The starting design is a 113-residue nanobody aimed at the ascorbate-specific PTS system EIIA component from Brachyspira. All structures and binding effects here are predictions, and none of these binders has been made or tested.

Target: MLKELLKDNIQIIDSVSDWQEALSIGAYCLLKKGFIKEEYIKAIINDVYKYGPYIVLTDGVAMPHSRPENGVIKKSMSLLKVRNAVDFYKTEKKVYLFFTLAAEDSNSHQDAVLELADFLCDNEKLNKLITEDLNEKEILNLI

Starting binder: QVQLVESGGGLVQPGRSLRLSCAASGYSRTIILMAWYRQAPGKQRELVASINLNGDTNYADSVKGRFTISRDNGKNTVYLQMNSLKPEDTAVYYCNVDGPLYWGQGTQVTVSS

The two are predicted to dock like this:
Amino acid sequence: MLKELLKDNIQIIDSVSDWQEALSIGAYCLLKKGFIKEEYIKAIINDVYKYGPYIVLTDGVAMPHSRPENGVIKKSMSLLKVRNAVDFYKTEKKVYLFFTLAAEDSNSHQDAVLELADFLCDNEKLNKLITEDLNEKEILNLI
Amino acid sequence: QVQLVESGGGLVQPGRSLRLSCAASGYSRTIILMAWYRQAPGKQRELVASINLNGDTNYADSVKGRFTISRDNGKNTVYLQMNSLKPEDTAVYYCNVDGPLYWGQGTQVTVSS
Repeated sequence: MLKELLKDNIQIIDSVSDWQEALSIGAYCLLKKGFIKEEYIKAIINDVYKYGPYIVLTDGVAMPHSRPENGVIKKSMSLLKVRNAVDFYKTEKKVYLFFTLAAEDSNSHQDAVLELADFLCDNEKLNKLITEDLNEKEILNLI
Repeated sequence: QVQLVESGGGLVQPGRSLRLSCAASGYSRTIILMAWYRQAPGKQRELVASINLNGDTNYADSVKGRFTISRDNGKNTVYLQMNSLKPEDTAVYYCNVDGPLYWGQGTQVTVSS
């Protein structure tokens, strides 16, 4: 379940200087817990430069991720909410929510994407998560 | 296993049209973002167009107004309608799901007199 992946892995901040900072901040809790190597954060940023803004899943939402061999240790996910919209590389879409995904293999990746997609299709919940001043407990209850 | 199969490439004269298709199999029913990239000889692969689950699109500046990306969620299929083709559009076109992860084999598009 998405709630179980995100427990203790949610951050809320007011703003960032750029999208690279958002990716770094969003992934840092997974690095600190030993779920990813530092090279995974670098790989995500490099993949955005290489492939464009593939991590922007819909207006308002990105799912930072890279290939598992680039430094995933354990299946994990974090959520960074940035209250002020973040401009993203080579797109006009704005991002508020960064769901950093570390998946160990292709099956774990597809499972995590499916769980997130179910949430993203609920426009009412998504809009609440973006616009309301919720704390971590309230976010977990919403998901 | 995820597989992406492109079709619809070929040789056409400038000003003509082609329609590319890419069918995805082995992937979950909910493919959030589907894309077309292209690579011309001696150049880096570049994003041509992408479309998300909600139908929101992105286009490279060089194809805006000429190319249209669309998707059929029931078939997990993405299309690229390429109108008013120019010699500069000559490239191998690749279907992509999820940036670094899943790529098709590519289909050649050649625009030449």

Numbering runs sequentially along each chain, not by an antibody scheme. The binder's CDR1 rests on the target helix carrying Q110, V113 and A117, while N52 in CDR2 hydrogen-bonds to the target's L57 backbone. CDR3 reaches target Y54, H65, R67, S106 and H109, and framework residues Y37 and W103 lie against target Y51. Each round modifies the parent, the best design so far.

## Round 1: S28I

With S28I in CDR1, computed binding goes up sharply. Serine grazes target Q110 and L114, and isoleucine only grazes Q110, so direct contact does not explain the gain. Elsewhere, binder Q1 and Y27 reach target N107 and V2 meets Q110, while D98 loses target H65. The branched side chain may help position the loop. This becomes the parent.

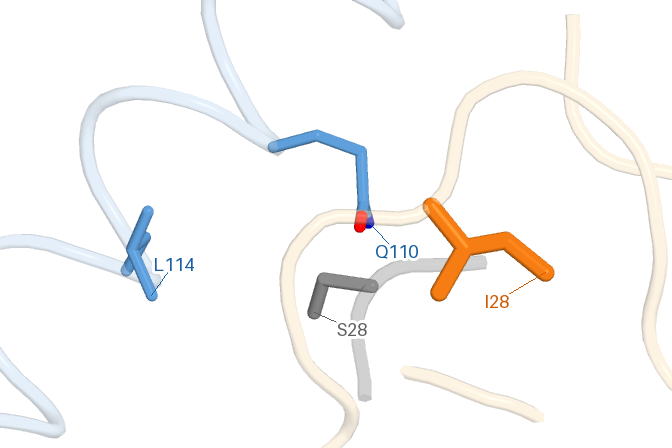
S28I near target Q110 and L114, with the old side chain gray, the new one orange and target residues blue. Throughout, dashed lines are the polar contacts of just the one model drawn; the text counts only contacts that most of the models share.

## Round 2: I28V, N52K, D98I

Combining I28V, N52K and D98I sends computed binding far down. No reliable pose emerges. In the parent, N52 hydrogen-bonds to the target's L57 backbone and D98 to H109. Isoleucine's side chain cannot make such a bond, but any of the swaps could be responsible.

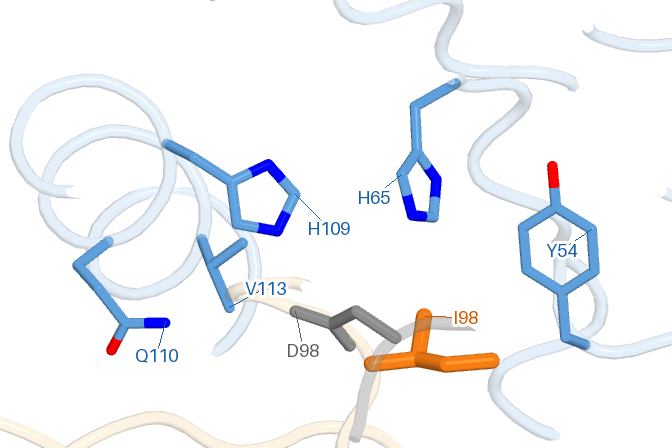
D98I, laid onto the parent's pose, near target H65, H109 and V113.

## Round 3: I28T, R29L, L33I, N58G

After I28T, R29L, L33I and N58G, computed binding drops steeply. Binder R29 forms a salt bridge with target D111; leucine instead lies against V113, L114 and A117. Position 33 shifts from target Y54 to L57, T28 skims L114, and position 58 has no steady partner either way. The new hydrophobic contacts may not compensate for the lost charge pair.

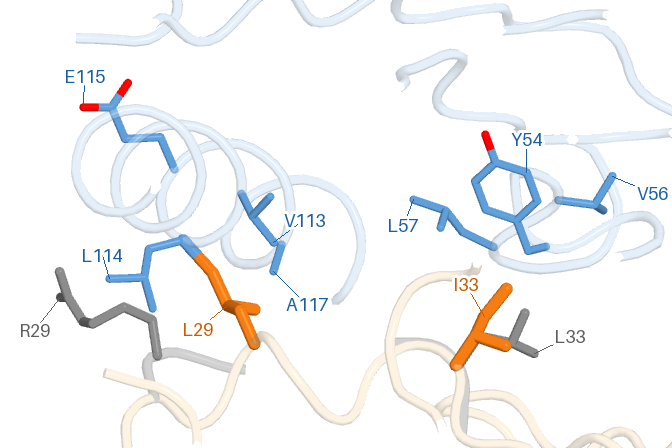
R29L and L33I near target Y54, L57, L114 and A117, with the parent laid onto the new pose.

## Round 4: R29Y

R29Y alone takes computed binding down a long way. Arginine pairs with target D111, lies along Q110 and L114, and bonds to Q110 through its own backbone. Tyrosine holds no steady contact, suggesting that this spot suits a long, flexible, positive side chain.

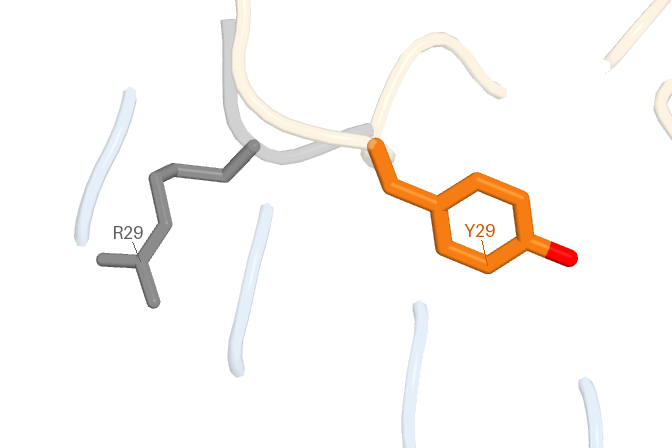
R29Y, with the parent laid onto the new pose and no target residue close enough to draw.

## Round 5: Y102Q

Y102Q, in CDR3, brings a large fall in computed binding. Tyrosine hydrogen-bonds to target S106 and Q110 and rests against S106 and H109. Glutamine, though polar, keeps none of this, so the ring's shape probably matters too.

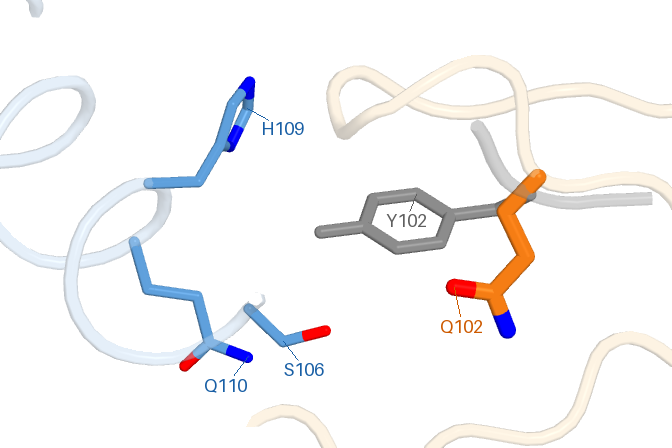
Y102Q beside target S106, H109 and Q110.

## Round 6: R29K, I32L, L101Y

Computed binding goes down with R29K, I32L and L101Y. Lysine preserves the bridge to target D111, L32 adds M63, and Y101 trades side-chain contact with R67 for H65 and P68. Binder Q1 and P100 lose backbone hydrogen bonds to target N107 and R67, respectively. These mixed changes identify no single cause.

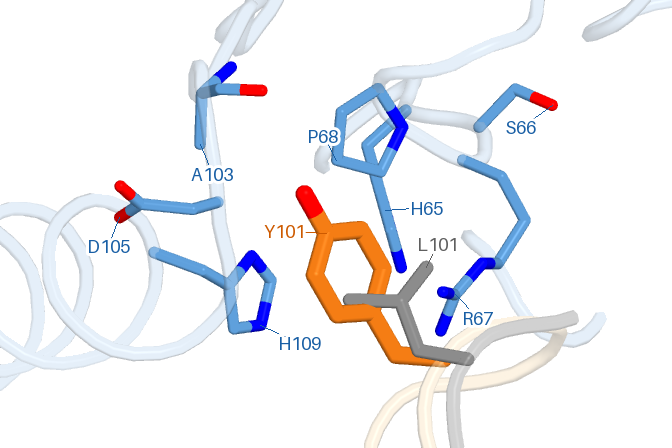
L101Y among target H65, R67, P68 and H109.

## Round 7: I28L

Under I28L, computed binding falls heavily. Both isomers merely brush target Q110, yet the contacts of binder Q1, V2 and Y27 gained in round 1 disappear. Hydrophobicity alone seems insufficient; isoleucine's particular shape may support the surrounding structure.

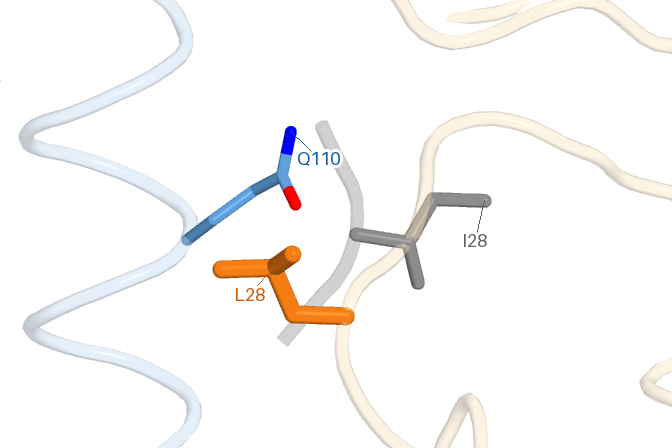
I28L next to target Q110.

## Round 8: R29E, D56G, L101Y, Y102E

Together, R29E, D56G, L101Y and Y102E drive computed binding far down. The model finds no dependable pose. Likely liabilities are a negative charge where R29 meets target D111 and the removal of the Y102 ring, though neither is isolated here. The parent stands.

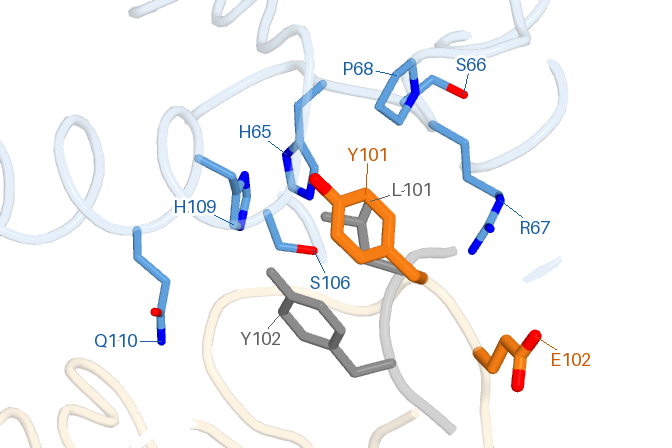
L101Y and Y102E near target R67, P68, S106 and H109.

## Round 9: Y102N

Y102N lowers computed binding greatly. The binder's placement becomes uncertain. As in round 5, an amide apparently cannot replace tyrosine's combination of surface and hydrogen bonding at target S106, H109 and Q110.

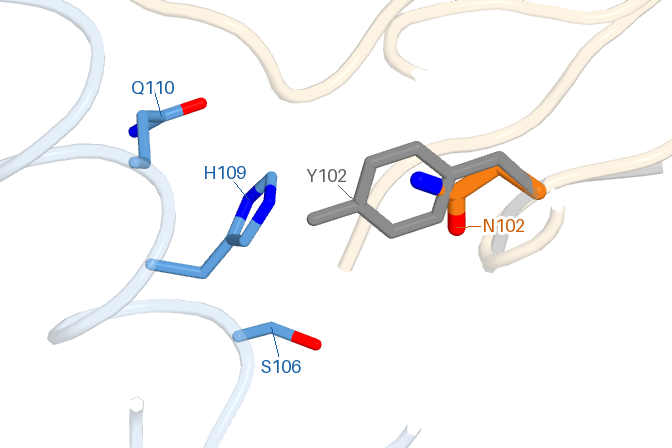
Y102N by target S106, H109 and Q110.

## Round 10: R29K, I32L, N52F

Computed binding goes up with R29K, I32L and N52F. K29 keeps the bridge to target D111, and L32 adds M63. F52 exchanges asparagine's hydrogen bond for contact with target L57, T58 and L120, a largely nonpolar patch suited to a ring. Round 6 shares the first two swaps, so the difference lies in adding N52F, omitting L101Y, or both. All three swaps enter the parent.

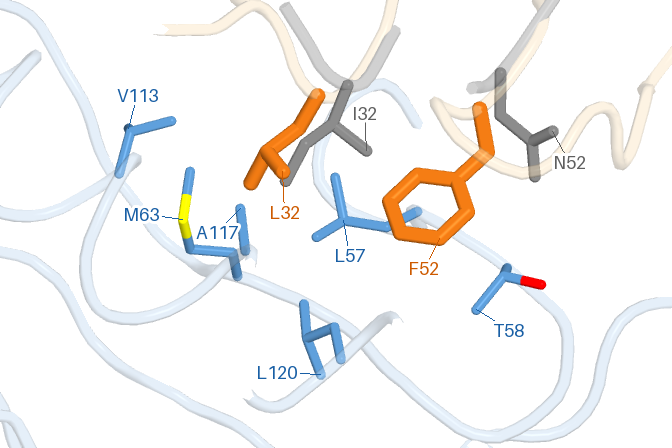
I32L and N52F against target L57, T58, M63, V113, A117 and L120.

## Round 11: I28N, K29D, L101E, Y102R

The set I28N, K29D, L101E and Y102R pulls computed binding down sharply. E101 gains a salt bridge with target R67, but D29 loses the one with D111, N28 has no steady partner, and R102 only skims S106 and N107. One new charge pair does not appear to offset these losses.

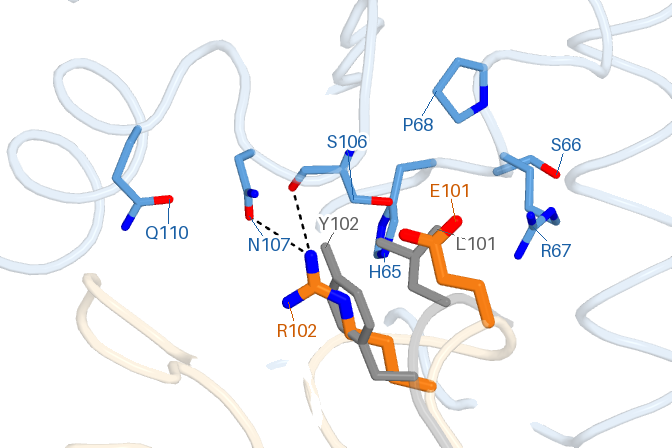
L101E and Y102R near target R67, S106 and N107.

## Round 12: F52L, D98L, P100Q, Y102H

With F52L, D98L, P100Q and Y102H, computed binding plunges. No trustworthy pose remains. The swaps alter residues that meet target L120, H109, Y54 and S106, respectively, so the cause cannot be narrowed down.

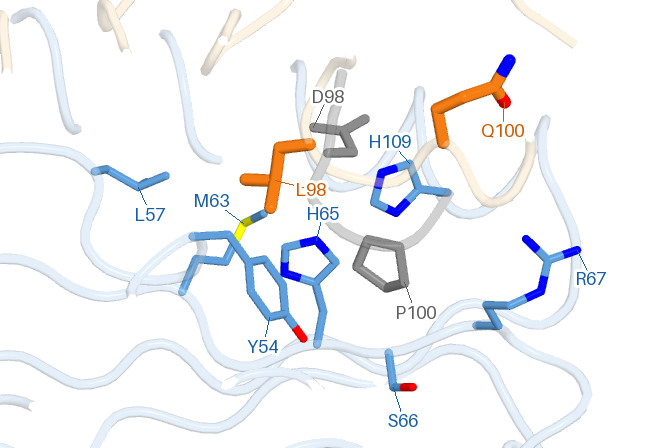
D98L and P100Q, laid onto the parent's pose, near target Y54, H65, R67 and H109.

## Round 13: D56K, D98T, P100Y

A steep decline in computed binding follows D56K, D98T and P100Y. The pose is again unresolved. In the parent, D56 hydrogen-bonds to target T58 and the D59 backbone and pairs with K93. Lysine could repel K93, although both CDR3 swaps may also contribute.

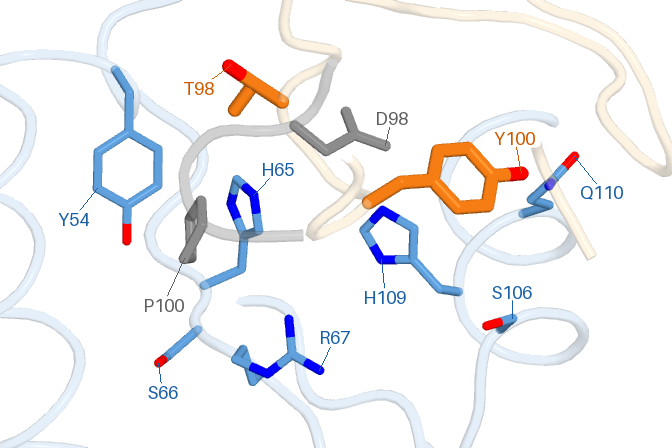
P100Y and D98T, laid onto the parent's pose, near target Y54, R67 and H109.

## Round 14: N58Y, D98N, P100L, L101F

N58Y, D98N, P100L and L101F raise computed binding. Where asparagine barely reaches the target, Y58 lies on P53 and T91 and bonds to the K90 backbone. N98 holds target H109 through its own backbone and touches V113. L100 keeps target D47, Y51 and Y54 and adds a backbone bond to H65, while F101 leaves R67 for P68, D105, S106 and H109. The framework also gains contacts with target K50 and Y51. Broader coverage may explain the gain, and all four swaps are carried forward.

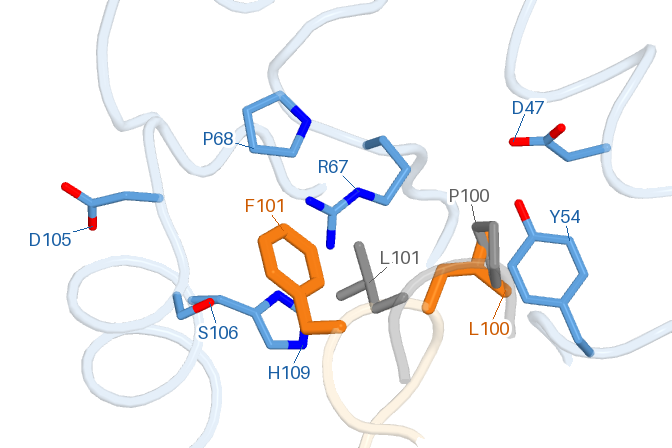
P100L and L101F among target D47, Y54, R67, P68, S106 and H109.

## Round 15: L100E

L100E leaves computed binding about level. Glutamate gives up leucine's contacts and hydrogen-bonds to target S106, while binder F101 moves to target Y51. CDR3 seems able to rearrange at little cost. The parent keeps leucine.

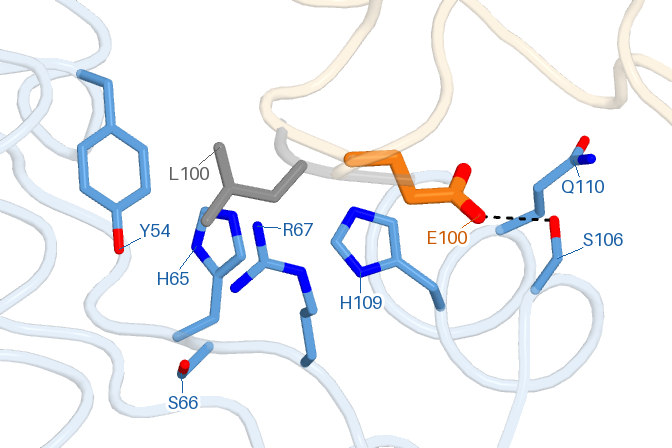
L100E near target Y54, R67, S106 and H109.

## Round 16: T30I

Computed binding hardly moves with T30I in CDR1. Isoleucine retains threonine's contacts with target V113 and L114 and adds A117, without apparent benefit. Threonine stays.

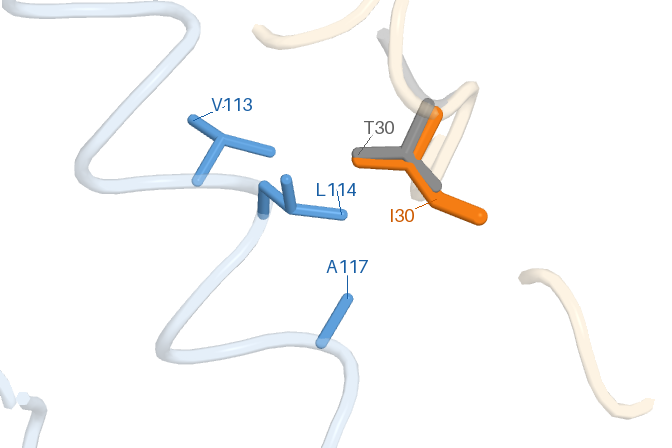
T30I against target V113, L114 and A117.

## What the target wants

The best design comes from round 14 and carries S28I, R29K, I32L, N52F, N58Y, D98N, P100L and L101F. Its computed binding is far above the start's, and its interface is confidently predicted.

Final binder: QVQLVESGGGLVQPGRSLRLSCAASGYIKTILLMAWYRQAPGKQRELVASIFLNGDTYYADSVKGRFTISRDNGKNTVYLQMNSLKPEDTAVYYCNVNGLFYWGQGTQVTVSS

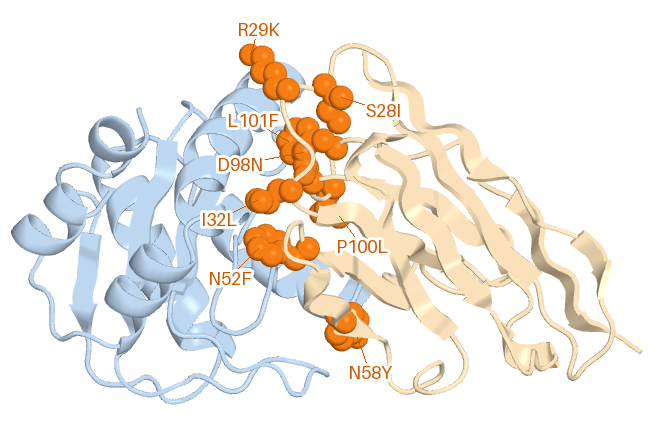
The final complex, with the target pale blue, the binder pale orange and side chains differing from the start as orange spheres.

Single swaps give the clearest guidance: the predictions favor binder I28 despite its minimal contact, arginine over tyrosine at 29, and Y102 against target S106 and Q110. Lysine at 29 also preserves the D111 bridge. Positions 30 and 100 allow some variation.

Less certainly, the grouped swaps favor hydrophobic L32 at target V113 and A117, F52 at L57 and L120, Y58 at P53 and T91, and F101 at P68 and H109. They also support keeping D56 opposite target K93 and aspartate or asparagine at 98. The predictions argue against leucine at 28, amides at 102, losing the positive charge at 29, and reversing the charge at 56.